The target is a dinitrogenase iron-molybdenum cofactor biosynthesis domain-containing protein from a Desulfurococcaceae archaeon, possibly just one domain of it. The site spans a helix near the C-terminus, neighboring strands and adjoining loops. The binder is an antibody Fv.

Target sequence: MSIAVLTCKGSIVTSYDEAEELVVYDMDSRTVKLLLKKPSSIEVLEDLFEDQGYDFWVFITTSISEYMREVIEYMGVKVQIVRSGSLREVLEELFVL

Starting design: VH: QVQLQQPGAELVKPGASVKLSCKASGYTLKRLYMHWVKQRPGHGLEWIGEIYLYSGKTNYNEKIQKKATLTADKSSSTAFMQLSSLTSEDSAVYYCARGGGISVFLVWGAGTTVTVSS VL: DILLTQSPAILSVSPGERVSFSCRASQSVSDFLHWYQQRTNGSPRLLIKYASTLESGIPSRFSGSGSGTDFTLSINSVESEDIANYYCQQTFSAPLTFGSGTKLEIK

Predicted structure:
Amino acid sequence: MSIAVLTCKGSIVTSYDEAEELVVYDMDSRTVKLLLKKPSSIEVLEDLFEDQGYDFWVFITTSISEYMREVIEYMGVKVQIVRSGSLREVLEELFVL
Amino acid sequence: QVQLQQPGAELVKPGASVKLSCKASGYTLKRLYMHWVKQRPGHGLEWIGEIYLYSGKTNYNEKIQKKATLTADKSSSTAFMQLSSLTSEDSAVYYCARGGGISVFLVWGAGTTVTVSS
Amino acid sequence: DILLTQSPAILSVSPGERVSFSCRASQSVSDFLHWYQQRTNGSPRLLIKYASTLESGIPSRFSGSGSGTDFTLSINSVESEDIANYYCQQTFSAPLTFGSGTKLEIK
């Protein structure tokens, strides 16, 4: 039901600009649903949020431009800034809290 | 120290149902995921599903025939797995295992050996 | 399903030798790969979590490495108590899956 999206390069959560992939993570099952190449445009990103049939809860990155943050939040998805770390470490922090 | 207590054995007839228990001790279960794993003799390990004890929410392995229904009793810190319509292929050792928020299996029960025979 | 292929099925070594267990995933599991030991008539015991993190209470002769698709569990000096089956498990994607296991035998 609740879906997080994380910006990643390899197994590391990175800034939006550095990322090569988006990890679509199911907060309920605590598993990855999709591993997607980072969209090349805002339009493709918007399609991701609209077409997947998921209730996107949060977009997680280490840094992102104010413009892109506003785009994502306009679509109803909360942006959350975290420290850089492995996918595992970032996910562990989310669930401990 | 966390421990998971399972009965050692269950003998059942084909077509019947059995309800297996897994009682946790030594910690609060409000934020615990209990997983169930099947191991047939001479075979590997197969994940059946999980239950979040706080809410009773379940996730099942959708790639295998559904035989199991997972439930929990928070007041007794006990998870249950009911197996239905038993056949000889359901004869196995069934483990419960405690998972964390991202599903590493930290503690395992000793297992319940289910034998389905006529 | 993410298939975990463990090889070889049986390892037979002398005491004191170094041994390595292979686990290969059909697609990336990041570092969400864990190793378990199961002695005869015992339940599984967690050895290594997240590819390389040694679980508390596990002897330091055990180590793990890898990420993505190729993973290795190692014992740097095998002891007789290490006779067991060893399983890898991924928790990256549902359904959670285990490898078929590698049996360690001591000559």
């Amino acid at each position: 039901m609740s879906i997080a999206v994380l910006t990643c390069k390899g197994s590391i959560v990175t800034s939006y600009d550095e990322a090569e992939e988006l990890v679509v993570y199911d907060m309920d099952s605590r598993t990855v649903k999709l591993l997607l190449k980072k969209p090349s445009s805002i339009e493709v990103l918007e399609d991701l949020f609209e077409d997947q049939g998921y209730d996107f809860w949060v977009f997680i990155t280490t840094s992102i431009s104010e413009y892109m943050r506003e785009v994502i939040e306009y679509m109803g998805v909360k942006v959350q800034i975290v420290r850089s770390g492995s996918l595992r470490e970032v996910l562990e922090e989310l669930f401990v809290l | 120290q966390v421990q998971l207590q399972q009965p050692g054995a269950e003998l059942v007839k084909p077509g019947a149902s059995v309800k297996l228990s897994c009682k946790a001790s030594g910690y609060t279960l409000k934020r615990l995921y209990m997983h169930w794993v099947k191991q047939r003799p001479g075979h590997g390990l197969e994940w059946i599903g999980e239950i979040y004890l706080y809410s009773g929410k379940t996730n099942y392995n959708e790639k295998i025939q559904k035989k199991a229904t997972l439930t929990a009793d928070k007041s007794s810190s006990t998870a249950f797995m009911q197996l239905s319509s038993l056949t000889s292929e359901d004869s196995a050792v069934y483990y419960c295992a405690r998972g964390g928020g991202i599903s590493v299996f930290l503690v395992w029960g000793a297992g319940t050996t289910v034998t389905v025979s006529s | 399903d993410i298939l975990l292929t463990q090889s070889p099925a049986i390892l037979s070594v002398s005491p004191g030798e170094r041994v390595s267990f292979s686990c290969r995933a059909s697609q990336s599991v990041s570092d969400f790969l864990h190793w378990y030991q199961q002695r005869t008539n015992g339940s599984p015991r967690l050895l290594i979590k997240y590819a390389s993190t040694l679980e508390s209470g596990i002897p330091s002769r055990f180590s793990g490495s890898g990420s993505g698709t190729d993973f290795t569990l190692s014992i740097n000096s095998v002891e007789s108590e290490d006779i067991a089956n060893y399983y890898c498990q991924q928790t990256f994607s549902a359904p959670l899956t285990f490898g078929s296991g590698t049996k360690l035998e001591i000559k």

All structures and binding effects described here are computed predictions, not measurements. Heavy- and light-chain residues carry the prefixes H: and L:, target residues carry none, and numbering is sequential along each chain rather than following an antibody scheme.

In the starting design, target R30 forms a salt bridge with H:E50, a hydrogen bond with H:S103 and a packing contact with H:Y33. On the helix, R88 pairs with L:D31 and lies against L:F32 and L:Y50, while H:I102 covers L91 and F95. L:F92 joins strand residue V32 through a hydrogen bond between their backbones. Each candidate is made from the incumbent, the best design so far, and compared with it.

L:F32Y seems to diminish predicted affinity. In CDR-L1, the phenylalanine rests on L87, R88 and L91 of the helix, whereas the tyrosine candidate cannot be placed reliably on the target. An added hydroxyl may be hard to accommodate against leucines, which offer it no hydrogen-bonding partner.

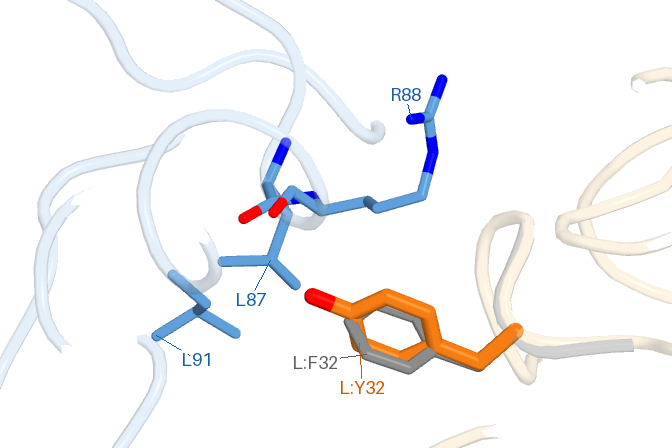
L:F32Y laid onto the incumbent's pose beside L87, R88 and L91, with the old side chain gray, the new one orange and target residues blue. Here and below, any dashes link polar atoms that lie close in one sampled model; a bond that most other predictions lack is treated as absent in the text.

What H:N59R does, in the prediction, is reduce binding. The CDR-H2 asparagine sits against loop residue S29, and with arginine there the complex has no dependable arrangement. The longer, charged side chain may not fit a spot that a compact amide fills.

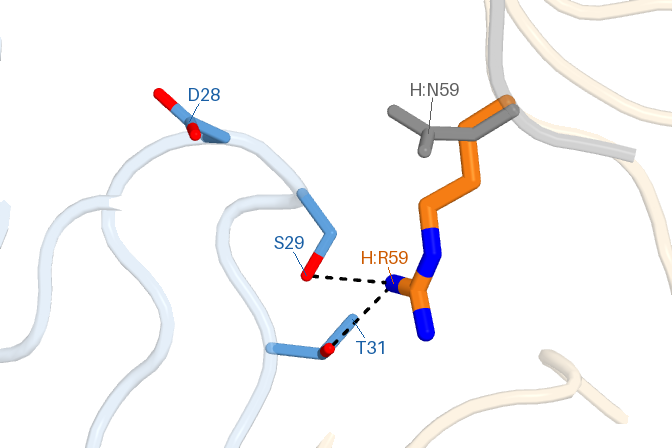
H:N59R with target residues D28, S29 and T31.

Taken together, H:E50A, H:S103D and L:D31S may well loosen the predicted hold on the target. The original residues supply a salt bridge to R30, a hydrogen bond to R30 and a salt bridge to R88, respectively. The candidate's binding geometry is uncertain. Removing an acidic partner from each arginine is a plausible cause, but the cost cannot be assigned to any single replacement.

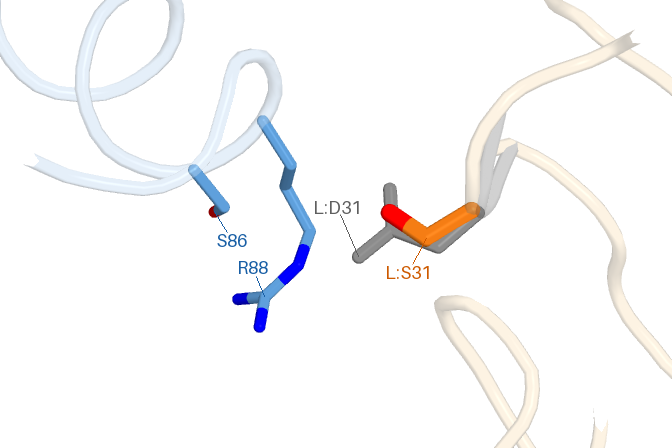
L:D31S laid onto the incumbent's pose, with S86 and R88.

With L:Y50D in place, the target is predicted to be engaged worse than by the incumbent. The CDR-L2 tyrosine lies against R88. Aspartate could in principle pair with that arginine, but no trustworthy complex emerges. It may give up nonpolar contact while bringing negative charge close to target E92.

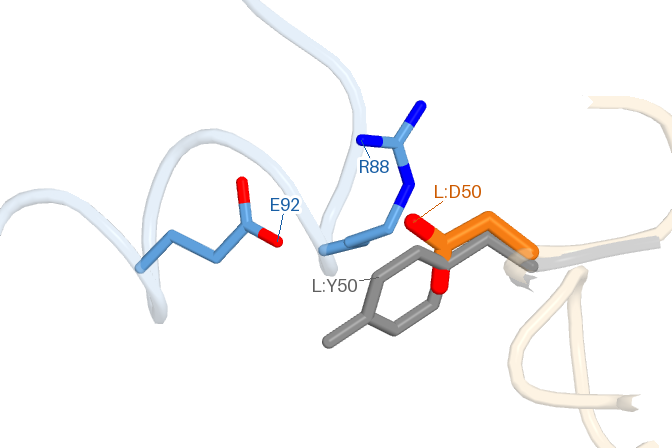
L:Y50D laid onto the incumbent's pose, with R88 and E92.

L:T91E is computed to be unfavorable for binding. This CDR-L3 threonine only grazes R30 and T31, and the glutamate candidate settles into no clear position. Such slight contacts explain little, though burying a charge near the junction of the antibody's chains could be costly.

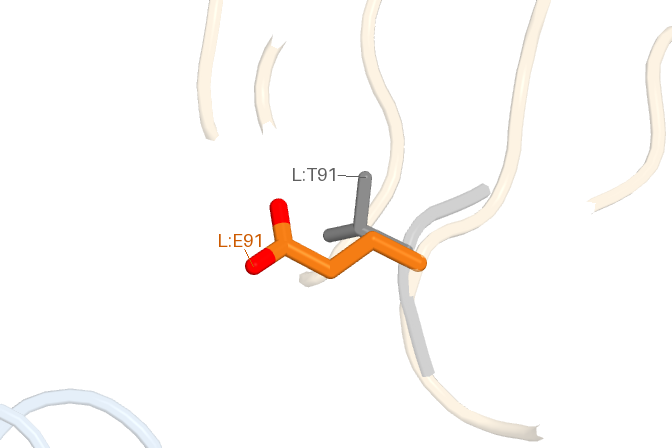
L:T91E, with no target residue close enough to be drawn.

Carrying H:S103R, the binder is expected to interact with the target more weakly than the incumbent does. The CDR-H3 serine hydrogen-bonds to R30, while the arginine candidate has no well-defined docking. A long cationic side chain next to R30 probably brings both crowding and repulsion.

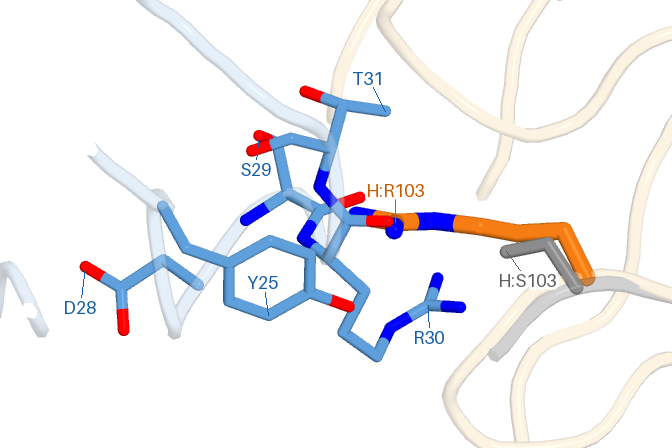
H:S103R laid onto the incumbent's pose, with Y25, D28, S29, R30 and T31.

L:Y50V seems to leave predicted affinity about intact. Valine lies against R88 as tyrosine does, and elsewhere L:S93 gains a hydrogen bond to the V32 backbone. Set beside the aspartate result, this suggests that the position needs some nonpolar surface but not necessarily a ring. The incumbent keeps its tyrosine.

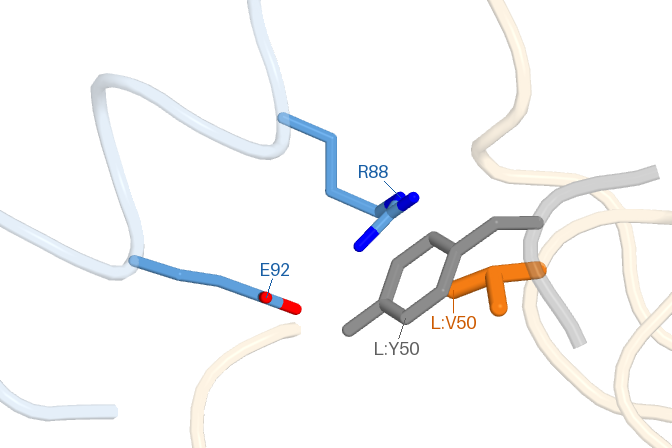
L:Y50V with target residues R88 and E92.

What H:I102L is predicted to do is boost binding. Isoleucine at this CDR-H3 position touches L91 and F95, and leucine keeps both while also reaching E92. The L:S93 hydrogen bond to the V32 backbone appears here too. Moving the side-chain branch one carbon outward probably fits the helix surface better without changing size or polarity. This candidate becomes the incumbent.

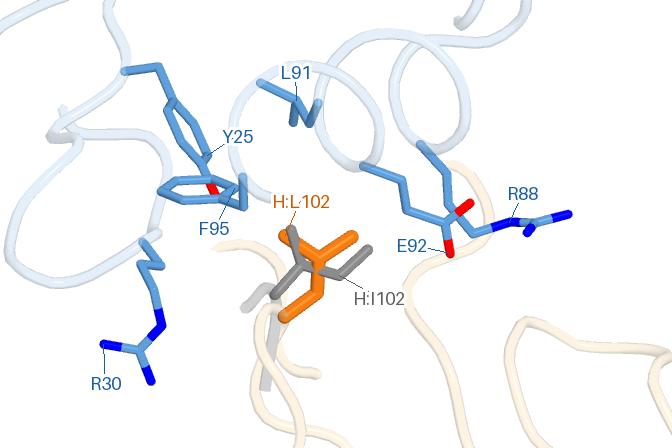
H:I102L with Y25, R30, R88, L91, E92 and F95.

Taken alone, L:Y50W may well give about the same predicted binding as the incumbent. Tryptophan takes over the contact with R88, and its larger ring finds no new partner. Valine, tyrosine and tryptophan thus appear roughly interchangeable here, and tyrosine stays.

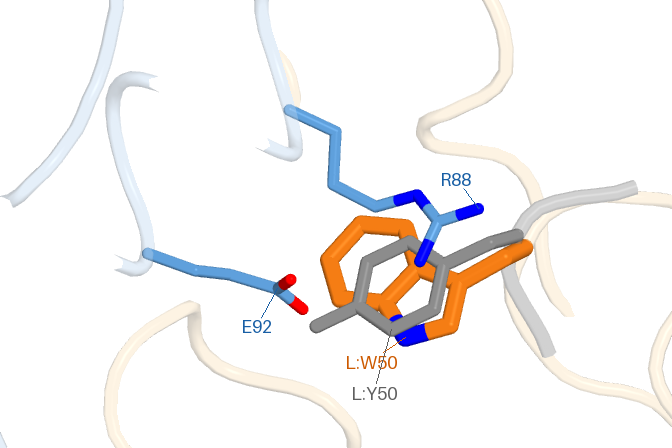
L:Y50W with target residues R88 and E92.

With H:G101S in place, the modelled target is engaged better than by the incumbent. Glycine hydrogen-bonds to R30 through its backbone, and serine preserves that bond while adding contact with F95. The small side chain likely fills spare room and may also steady CDR-H3. The gain comes despite loss of the L:S93 bond to V32, and the replacement is carried forward.

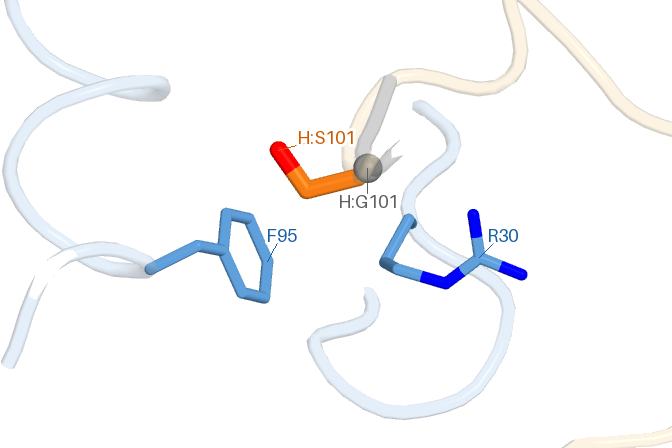
H:G101S with target residues R30 and F95.

The combination of H:R31K, H:L102Y and L:D31E is predicted to be strongly unfavorable for binding. In the incumbent, H:R31 of CDR-H1 lies against F95 and hydrogen-bonds to its backbone, H:L102 covers L91, E92 and F95, and L:D31 pairs with R88. None of these contacts can be confirmed in the candidate, whose placement is unreliable. Lysine and glutamate preserve charge but alter geometry, and tyrosine adds bulk against the helix, so any of them could be responsible.

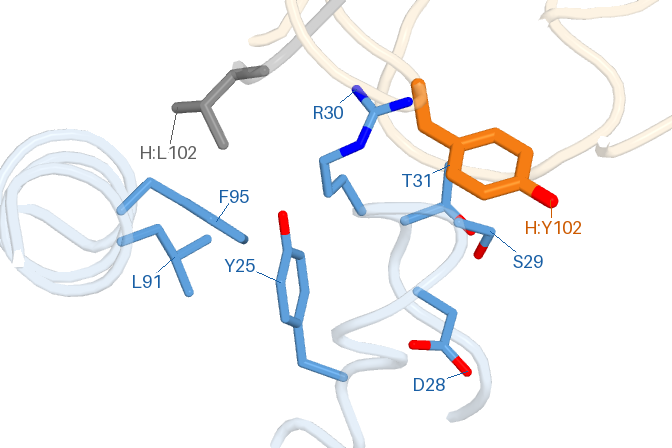
H:L102Y laid onto the incumbent's pose, with Y25, D28, S29, R30, T31, L91 and F95.

Carrying L:D31N, the binder forms a far weaker predicted interaction than the incumbent. Asparagine has nearly the shape of aspartate but lacks the charge for the salt bridge to R88, and no convincing complex is found. Because this replacement comes alone, it points to that charge pair as an anchor. The candidates containing serine or glutamate here also fare poorly, though their other changes cloud the comparison.

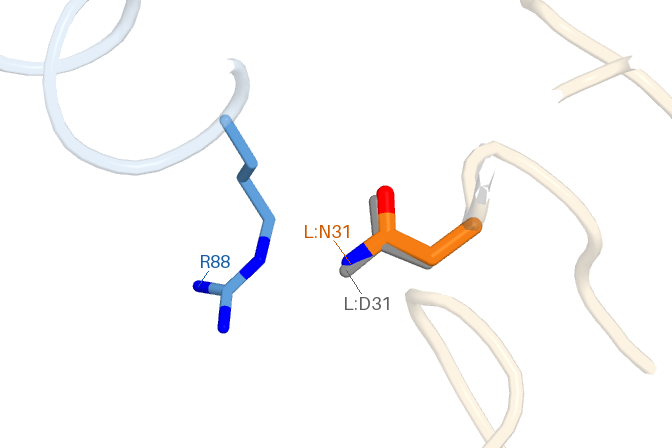
L:D31N laid onto the incumbent's pose, with R88.

H:S103E seems to diminish predicted affinity sharply. The serine's hydrogen bond to R30 disappears, and glutamate makes no lasting target contact despite its complementary charge. Elsewhere, L:F32 loses contact with L91 and L:F92 with L35, suggesting that the interface shifts. The L:S93 bond to V32 returns, so it is evidently a poor guide to outcome. With both arginine and glutamate faring badly, length or charge of either sign may be the problem here.

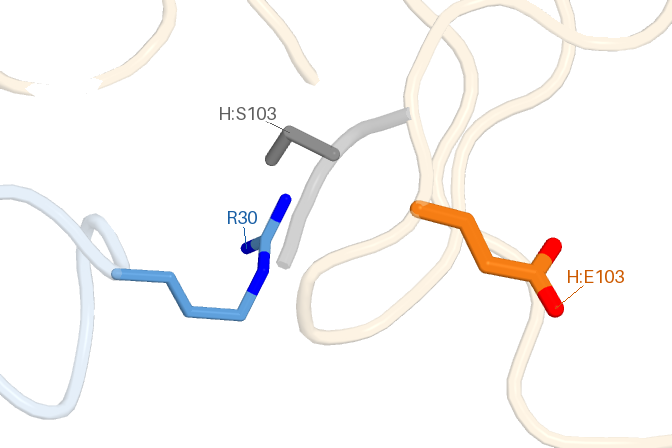
H:S103E with target residue R30.

What L:S30D does, by computation, is boost binding. The CDR-L1 serine hydrogen-bonds to loop residue S11, and aspartate retains a hydrogen bond while also fitting against that residue. A carboxylate is a good acceptor for a serine hydroxyl, and the fuller contact may account for the gain. This candidate takes over as the incumbent.

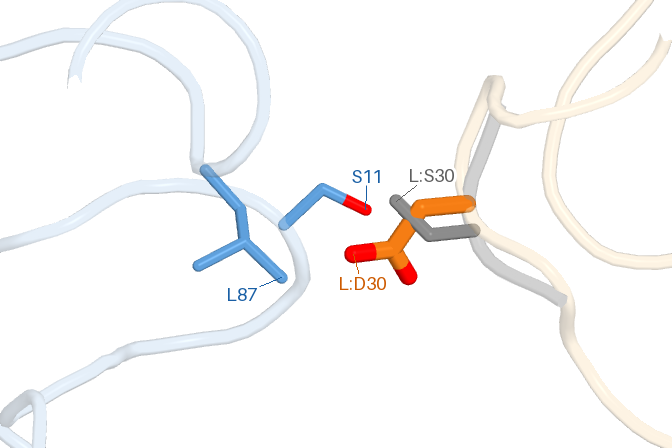
L:S30D with target residues S11 and L87.

Taken together, H:Y54S, H:S103N and H:F105L may well tighten predicted binding relative to the incumbent. Neither H:54 in CDR-H2 nor H:105 in CDR-H3 touches the target consistently, before or after. H:N103 keeps a hydrogen bond to R30 and adds bonds to the backbones of S29 and R30, as suits a short, neutral amide that can both donate and accept. That offers a plausible explanation, but no candidate isolates the asparagine, and the other replacements could act indirectly. All three are kept.

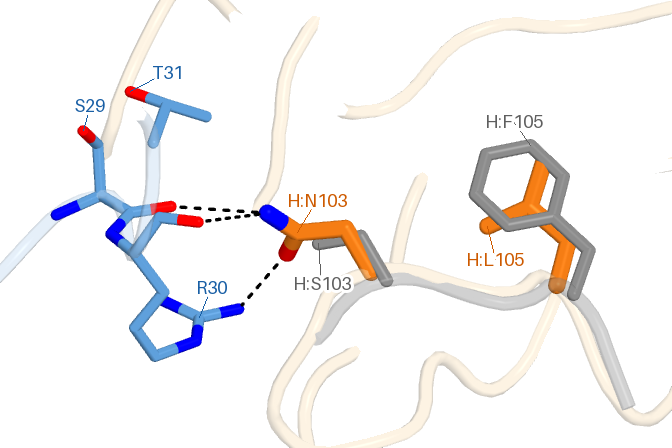
H:S103N and H:F105L with target residues S29, R30 and T31.

The resulting design is the best overall, carrying H:Y54S, H:G101S, H:I102L, H:S103N, H:F105L and L:S30D. It is predicted to bind far better than the starting design, with a confidently modelled interface. In that model, H:K57 forms a salt bridge with D28, L:D30 touches S11 without the earlier hydrogen bond, and L:F32 rests on L87 and R88 but no longer on L91.

Final design: VH: QVQLQQPGAELVKPGASVKLSCKASGYTLKRLYMHWVKQRPGHGLEWIGEIYLSSGKTNYNEKIQKKATLTADKSSSTAFMQLSSLTSEDSAVYYCARGGSLNVLLVWGAGTTVTVSS VL: DILLTQSPAILSVSPGERVSFSCRASQSVDDFLHWYQQRTNGSPRLLIKYASTLESGIPSRFSGSGSGTDFTLSINSVESEDIANYYCQQTFSAPLTFGSGTKLEIK

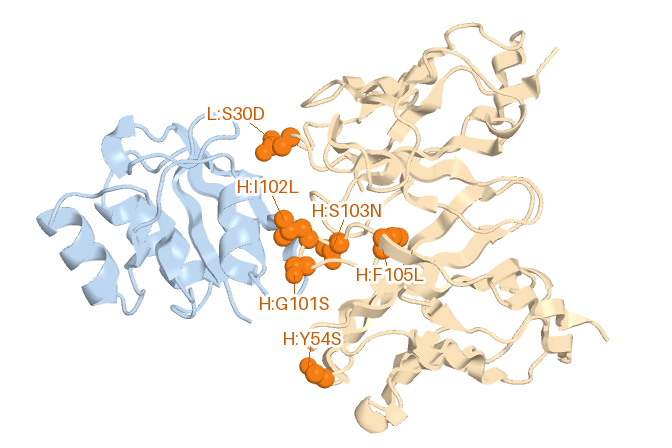
The whole final complex, with the target pale blue, the binder pale orange and side chains that differ from the start shown as orange spheres.

The predictions favor a binder organized around target R30 and R88. At R30, that means keeping the H:E50 salt bridge and H:Y33 packing, neither of which is tested alone, along with the backbone bond from H:101 and a short, neutral hydrogen-bonding residue at H:103. At R88, it means aspartate at L:31, phenylalanine at L:32, and valine, tyrosine or tryptophan at L:50. The helix surface around L91 and F95 favors leucine at H:102 and serine at H:101. At the edges, aspartate at L:30 suits S11, asparagine at H:59 suits S29, and L:F92 maintains the backbone pairing with V32.

The same predictions argue against neutralizing L:D31, adding a hydroxyl to L:F32, or putting long charged side chains at H:59, H:103 or L:91. A nearby arginine is not reason enough to add an acid, as L:Y50D and H:S103E illustrate. This target is predicted to reward modest changes in side-chain shape that extend contact while leaving the existing salt bridges in place.